# Fitting a nanobody to a Nitrospirota adhesin-like protein

A methionine sits in a loop with a proline close on either side, offering a flexible, greasy side chain next to strands that carry charged and aromatic residues. It belongs to our target, a surface-adhesin protein E-like domain-containing protein from Nitrospirota. Every structure and binding outcome described here was computed, and none was measured.

Target sequence: MYDQGIQMTRLFLVAIVLLSSAPAYAEWVKVSDGDEVGRTVYVNPATIRRNSNLVKMWQLYDYKTVQTVGGTRFLTAEEQWEFDCAEERGRVLALKEFSGNMASGTMVYTNSEVGKWVPIMPGTTGQTVWNVACRKD

Starting nanobody: QLQLVESGGGLVQAGGSLRLSCTASGSVEAMGWFRQGPGKEREFVASISWSGGSTYYADSVKGRFTISRDNAKNTLYLQMNSLKSEDTAVYYCAALRRIRPADLSAHWGKGTRVTVSS

Backbone model:
Amino acid sequence: MYDQGIQMTRLFLVAIVLLSSAPAYAEWVKVSDGDEVGRTVYVNPATIRRNSNLVKMWQLYDYKTVQTVGGTRFLTAEEQWEFDCAEERGRVLALKEFSGNMASGTMVYTNSEVGKWVPIMPGTTGQTVWNVACRKD
Amino acid sequence: QLQLVESGGGLVQAGGSLRLSCTASGSVEAMGWFRQGPGKEREFVASISWSGGSTYYADSVKGRFTISRDNAKNTLYLQMNSLKSEDTAVYYCAALRRIRPADLSAHWGKGTRVTVSS
Repeated sequence: MYDQGIQMTRLFLVAIVLLSSAPAYAEWVKVSDGDEVGRTVYVNPATIRRNSNLVKMWQLYDYKTVQTVGGTRFLTAEEQWEFDCAEERGRVLALKEFSGNMASGTMVYTNSEVGKWVPIMPGTTGQTVWNVACRKD
Repeated sequence: QLQLVESGGGLVQAGGSLRLSCTASGSVEAMGWFRQGPGKEREFVASISWSGGSTYYADSVKGRFTISRDNAKNTLYLQMNSLKSEDTAVYYCAALRRIRPADLSAHWGKGTRVTVSS
């Protein structure tokens, strides 16, 4: 009786551990709850790459409704940002747009043109993302 | 091209009040106020998120300044109370605009001068 109970408990714990294993997309960490345009922002801390005061990180915008820009239709945009942790500014390095939510479906647009530096505005989602990249709690 | 037009600056006695306005000619993702005093670098004053209307203030103005916005008029406000001589600066409206995710750009108004006499 007790040996069977112990075996059942061990199997249950193994199943819970296996079920709690995160799939790849669970590496996205939500940093905002949908804005007025139905956009939710995530970051991926595992993508952080540091070079002195410059830090690269991927973030993801997930949209409630289909976005259309220049004839391209998408529900997800992934952006690689570079942050300047000394001067409190950032720029886009790369963009990917996907037909489905959370980068599902197909990639429908990509661009690697480096954007201009923009300031980090305190009290915005941009600051929250910058704080993650620059480890400012 | 996004246009930002500030108004409301002027000369005021210490302890007085002013209200700054900034009207944006198009949609924005975020807006805020910065200032540059004589011989100083431009510094942050206050910002308001487009989502949820959360506000944030520099420590030097907290409790004295209030940022707000009127979405219908696409206008940002800064109510400045209990003004000090240290608040003397050119005040700049700033906005972040996004057309496509990779096309985030910063836009600045021409500034409005605030002079606080002691």

Residues are numbered sequentially along each chain, without an antibody numbering scheme.

The methionine is target Met121. At the start, binder Phe44, Ser47, Tyr56, Leu96 and Ala106 gathered around its loop, while binder Glu29, Arg98 and Arg100 formed salt bridges with target Arg39, Glu79 and Glu97, respectively. A script made each mutant from the template, meaning the best design so far.

## 1. S51K + A106I

With S51K + A106I, predicted affinity was neither gained nor lost. Binder Lys51 rested against target Glu36, which serine had only grazed, but formed no salt bridge. Binder Ile106 met the same target residues as alanine had, Val118 and Pro119. The starting design remained the template.

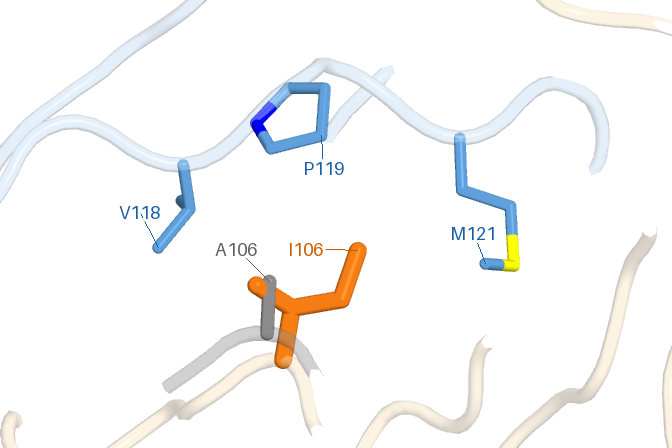
A106I beside target Val118, Pro119 and Met121, with the old side chain gray, the new one orange and target residues blue. Each close-up shows one of several predicted models, with close polar atoms joined by dashes; the description keeps to bonds found in a majority of the models.

## 2. I99V + A102L

The predicted effect of I99V + A102L on binding was neutral, and neither mutation was kept. Binder position 99 only brushed target Val69 with either side chain. Binder Leu102 retained alanine's contact with target Leu95 and also reached Asn111, to no evident benefit.

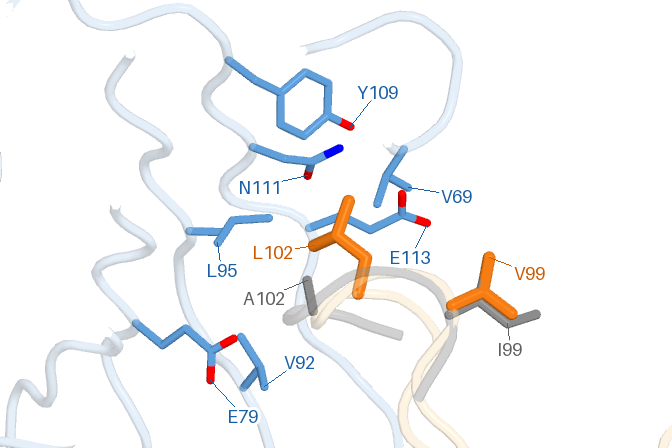
I99V and A102L with target residues including Val69, Leu95 and Asn111.

## 3. S47T + S54K

Our model estimated that S47T + S54K left binding about the same, so the template stood. Binder Thr47, which shares serine's hydroxyl, preserved the hydrogen bond to the backbone of target Pro122 and added packing against Met121. Binder position 54 found no lasting partner as serine or lysine.

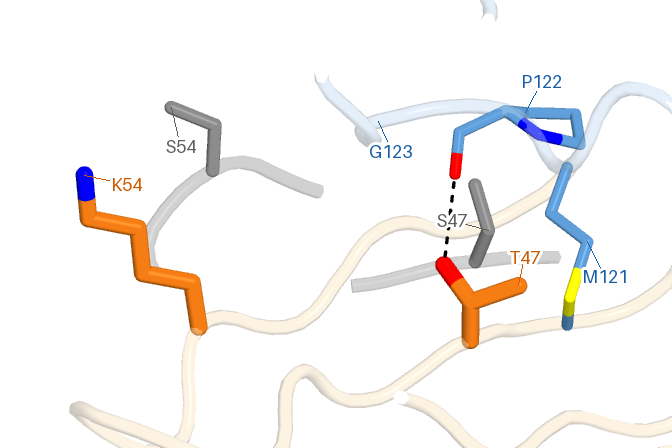
S47T and S54K with target Met121, Pro122 and Gly123.

## 4. A30H + S49N

After A30H + S49N, computed affinity held roughly level, and the pair was set aside. Binder His30 leaned on target Thr124, which alanine had scarcely reached, while binder Asn49 lost serine's faint touch on target Gly123. Elsewhere, binder Ser51 gained a hydrogen bond to target Glu36.

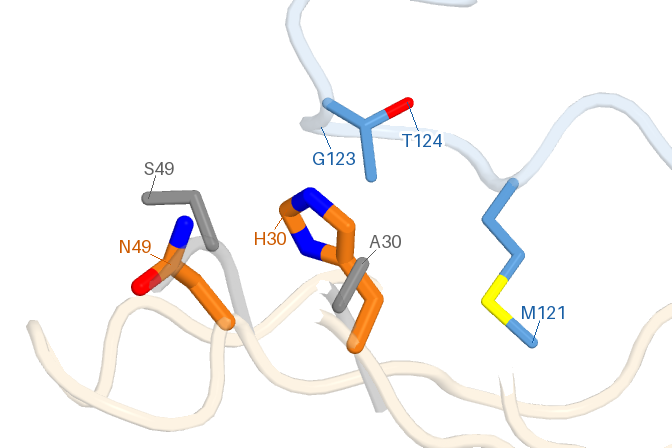
A30H and S49N with target Met121, Gly123 and Thr124.

## 5. S51N + R100Y

For S51N + R100Y, the predicted effect on binding was unfavorable, and the template stayed. The mutant could not be placed reliably on the target. Binder Arg100 had paired with target Glu97, hydrogen-bonded to the Val69 backbone and lain against Val69, Leu95 and Tyr109. Tyrosine lacks its positive charge, a likelier cause than the change at the lightly engaged binder Ser51.

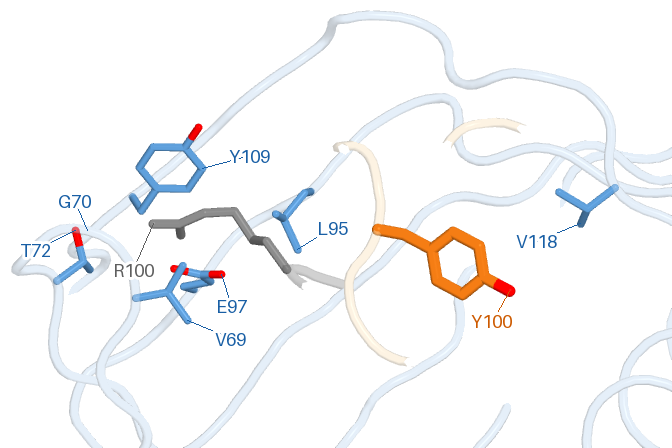
R100Y laid onto the template's pose, near target Val69, Leu95, Glu97 and Tyr109.

## 6. E29Y + A102L

By our model's estimate, E29Y + A102L made little difference to binding, and the template was unchanged. Binder Tyr29 traded glutamate's salt bridge with target Arg39 for a glancing touch. Binder position 102 switched from target Leu95 to Glu113, and binder Arg100 gained a hydrogen bond to target Thr72. The lost bridge may have been worth little, or been offset.

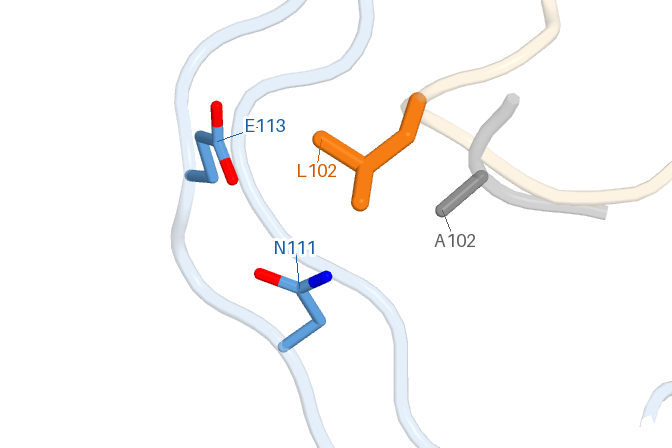
A102L near target Asn111 and Glu113, with the old binder laid onto the new pose.

## 7. Y56M + R100S

As a result of Y56M + R100S, predicted affinity fell, and the mutant was dropped without a dependable pose. Binder Tyr56 had covered target Pro122 and Gly123, and a serine at binder position 100 is probably too short to reach target Glu97. Either replacement could have contributed.

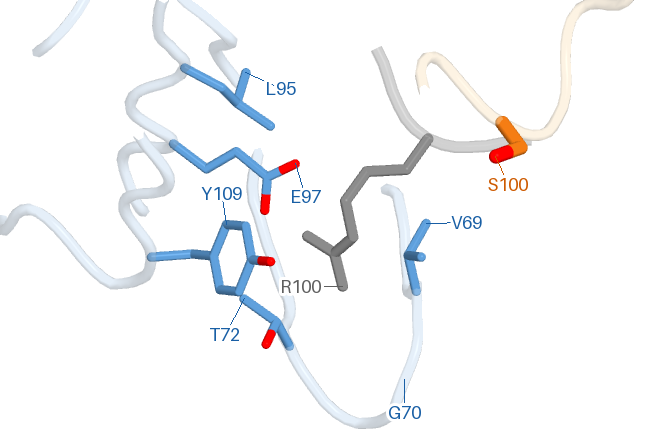
R100S laid onto the template's pose, beside target Val69, Leu95, Glu97 and Tyr109.

## 8. G32L + R100T

The modelled effect of G32L + R100T on binding was unfavorable, so neither was adopted. The pose was again uncertain. Leucine might crowd the spot where binder Gly32 skimmed target Met121, while threonine has neither the reach nor the charge of binder Arg100.

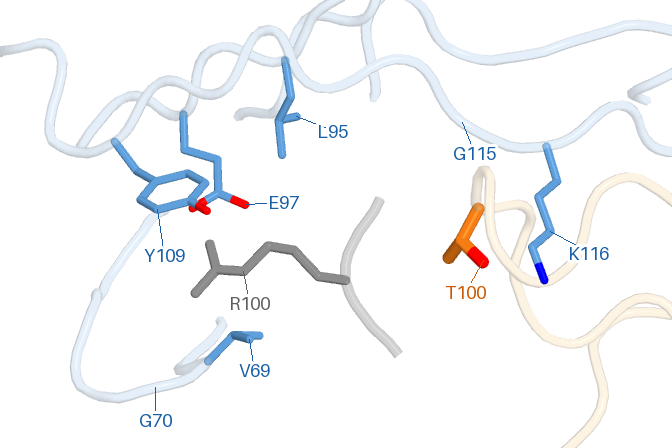
R100T laid onto the template's pose, with target Val69, Leu95, Glu97 and Tyr109.

## 9. S54R + R100N

Our model estimated that S54R + R100N diminished binding, and the template held. No trustworthy complex emerged. Because binder Ser54 had no stable contact to lose, suspicion fell on the removal of binder Arg100, for which an arginine elsewhere apparently could not compensate.

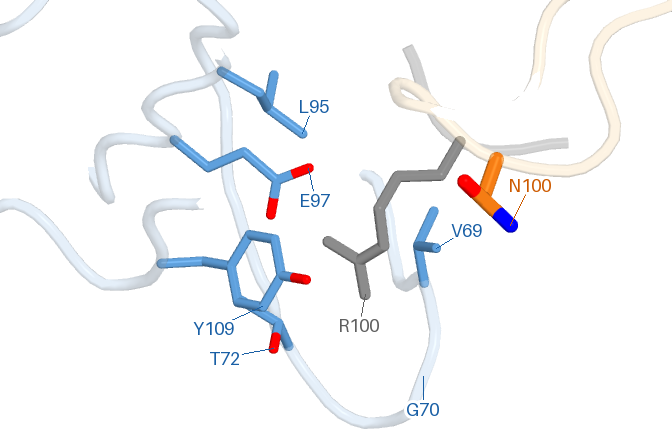
R100N with target Val69, Leu95, Glu97 and Tyr109.

## 10. R98K + P101G

As a result of R98K + P101G, predicted affinity rose sharply, and this mutant became the template. Binder Lys98 kept the salt bridge to target Glu79 and packed against Tyr61, where arginine had made a hydrogen bond. It also escaped arginine's close approach to the like-charged target Arg39.

Binder Pro101 had rested on target Glu79 and Leu95, whereas glycine, which has the backbone NH that proline lacks, formed a backbone hydrogen bond to that glutamate. Binder Arg100 added a hydrogen bond to target Thr72, and binder Ala102 reached target Glu113. Reduced repulsion and a freer backbone may both have helped, but their shares could not be separated.

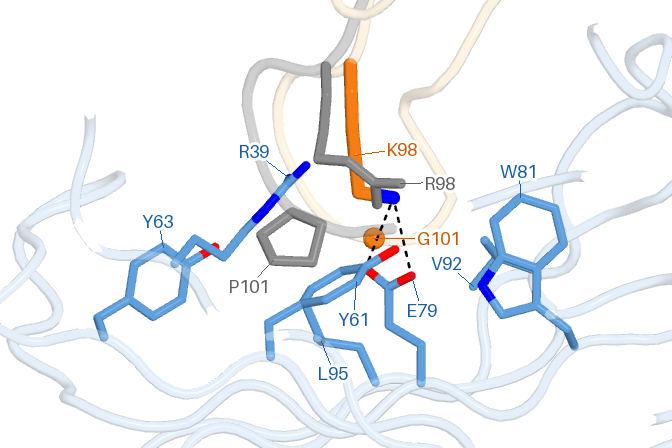
R98K and P101G with target Arg39, Tyr61, Glu79 and Leu95.

## 11. L104K + S105I

The predicted effect of L104K + S105I on binding was strongly unfavorable, and the mutant, which had no reliable pose, was discarded. Binder Leu104 had nestled against target Trp81 and Val118, while binder Ser105 only grazed that valine. Placing a charge on this nonpolar patch was a plausible cause.

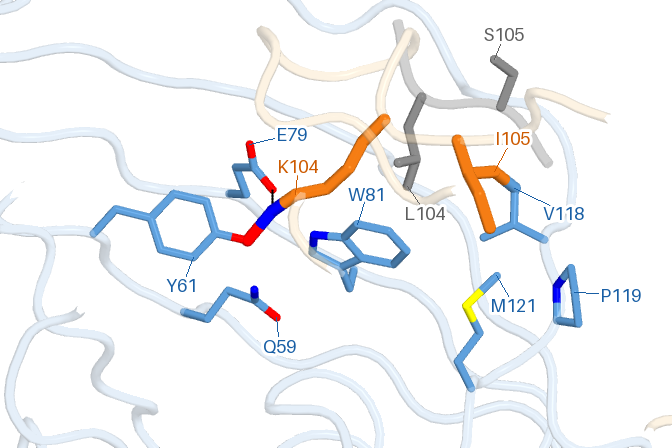
L104K and S105I with target residues including Trp81, Val118 and Pro119.

## 12. Y56T + A94L

Our model estimated that Y56T + A94L boosted binding, and both entered the template. Binder Leu94 packed against target Pro119 and Met121, where alanine had hardly reached the methionine. Binder Thr56 kept tyrosine's contact with target Gly123 but lost Pro122, and binder Ser51 picked up target Asp35. Fuller hydrophobic packing on the loop may explain the gain, though neither mutation was tested alone.

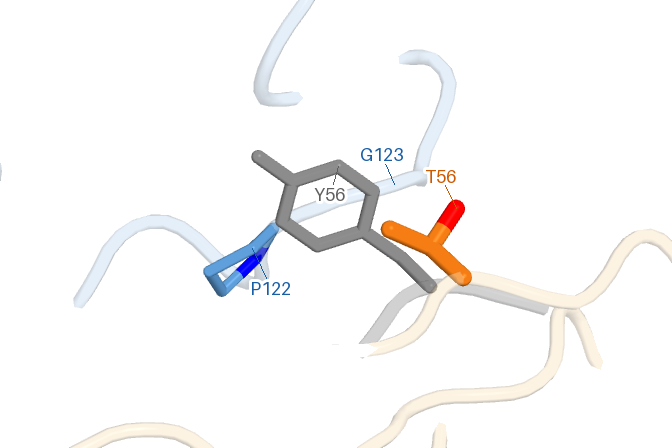
Y56T beside target Pro122 and Gly123.

## 13. M31T + G101E

With M31T + G101E, much predicted affinity was lost, and the template stayed. The mutant's placement was unresolved. Binder Met31 had only brushed target Met121, but binder Gly101 had hydrogen-bonded to target Glu79. A glutamate there could repel that acid and restrict the backbone.

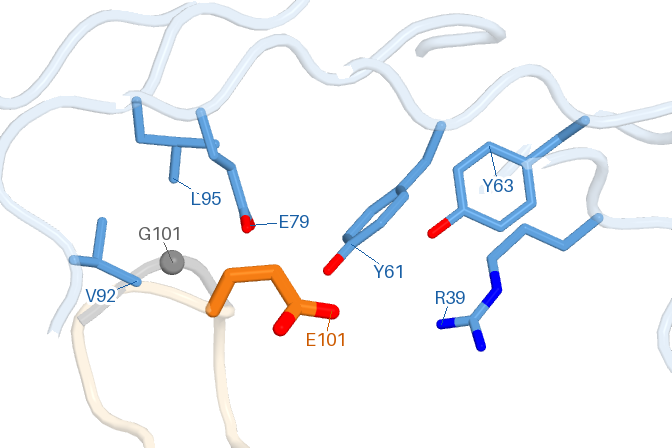
G101E with target Arg39, Tyr61, Glu79 and Leu95.

## 14. S54F + R100G

For S54F + R100G, the computed effect on binding was severely unfavorable, and neither was carried forward. No convincing pose was found. Binder Ser54 had merely skimmed target Gly123, so the likelier cost was removing the binder arginine that engaged target Val69, Thr72, Leu95, Glu97 and Tyr109.

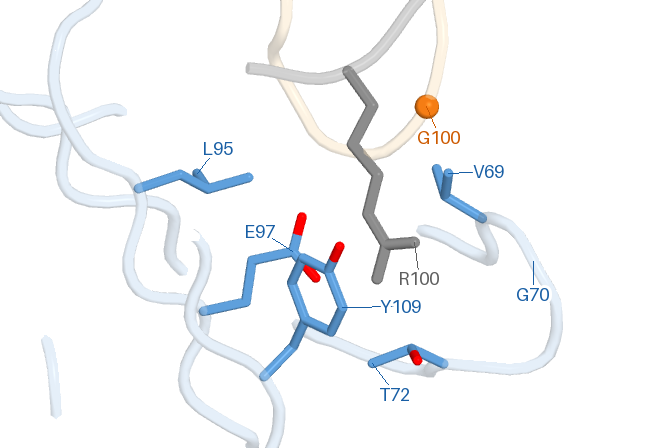
R100G with target Val69, Thr72, Leu95, Glu97 and Tyr109.

## 15. A102T + L104Y

In our model, A102T + L104Y did not appreciably change binding, and the template stood. Binder Thr102 kept alanine's contacts with target Val92 and Glu113, adding packing on target Ala94 and a hydrogen bond to the Glu113 backbone. Binder Tyr104 covered target Trp81 and Val118 as leucine had. However, binder Gly101 lost its hydrogen bond to target Glu79, perhaps cancelling any gain.

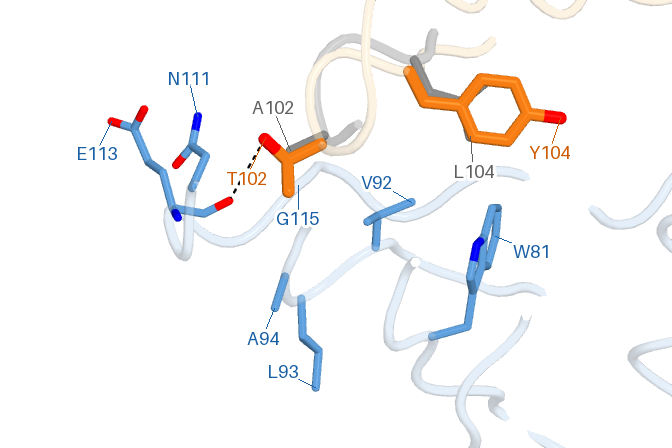
A102T and L104Y with target Trp81, Val92, Ala94 and Glu113.

## 16. E29Y + S49L

As a result of E29Y + S49L, predicted affinity was gained, giving a new template. Binder Tyr29 gave up glutamate's salt bridge to target Arg39 and settled on target Thr124. So did binder Leu49, where serine had lacked a steady partner.

The pose also shifted. Binder Ala102 now packed against target Tyr61 and made a backbone hydrogen bond to Glu79. Binder Lys98 lost both of those partners and approached target Arg39, while binder Ser51 left target Asp35. E29Y had brought no gain in mutant 6, so the benefit may have depended on Leu49, the intervening mutations or the new pose.

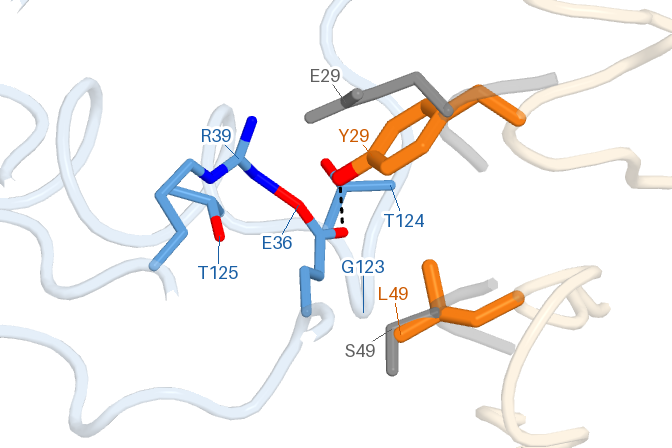
E29Y and S49L with target Arg39, Gly123 and Thr124.

## 17. L94A + A102R

The predicted effect of L94A + A102R on binding was strongly unfavorable, so the template was retained. Restoring alanine at binder position 94 reduced the packing on target Pro119 and Met121 to a faint touch on the methionine. Binder Arg102, perhaps too bulky for alanine's place, lost target Tyr61, Trp81 and Glu79 and only grazed Asn111 and Glu113. A new contact between binder Ala106 and target Val118 did not compensate.

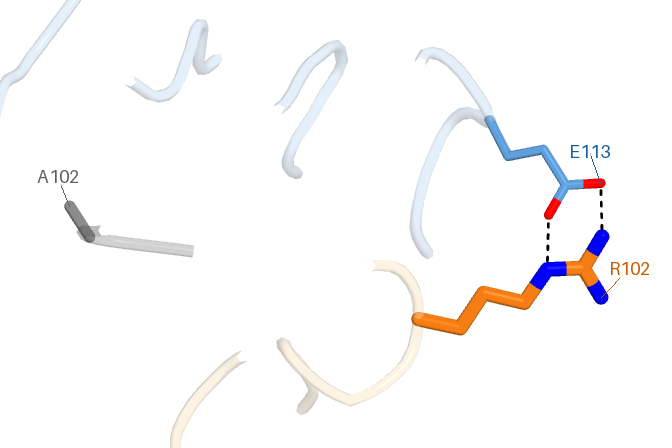
A102R near target Glu113, with the old binder laid onto the new pose.

## What this target wants

The best design was mutant 16, carrying E29Y + S49L + Y56T + A94L + R98K + P101G. Its interface was modelled with confidence, and its predicted binding was far better than at the start.

Final sequence: QLQLVESGGGLVQAGGSLRLSCTASGSVYAMGWFRQGPGKEREFVASILWSGGSTTYADSVKGRFTISRDNAKNTLYLQMNSLKSEDTAVYYCLALRKIRGADLSAHWGKGTRVTVSS

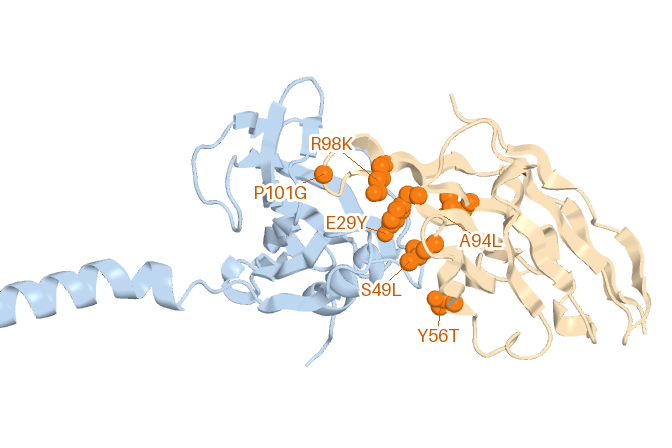
The whole final complex, with the target pale blue, the binder pale orange and side chains that differ from the start as orange spheres.

The predictions favor arginine at binder position 100, where one long side chain pairs with target Glu97 and lies along Val69, Leu95 and Tyr109. Every mutant that replaced it fared worse, although each carried a second mutation.

They also favor nonpolar cover for the target's methionine loop: binder Leu94 and Leu96 on Met121, binder Phe44 on Pro122, and binder Tyr29 and Leu49 on Thr124. A small hydroxyl side chain at binder position 47 suits the target's Pro122 backbone. Binder position 104 accepts leucine or tyrosine against target Val118.

Near target Glu79, the preferred binder combination is Lys98, Gly101 and Ala102, whose two small residues probably let the backbone approach the acid. Larger residues at binder position 102 were tolerated before the pose shifted. On the evidence of paired mutations, the predictions argue against glutamate at binder position 101, lysine at 104, and shrinking 94 while putting arginine at 102.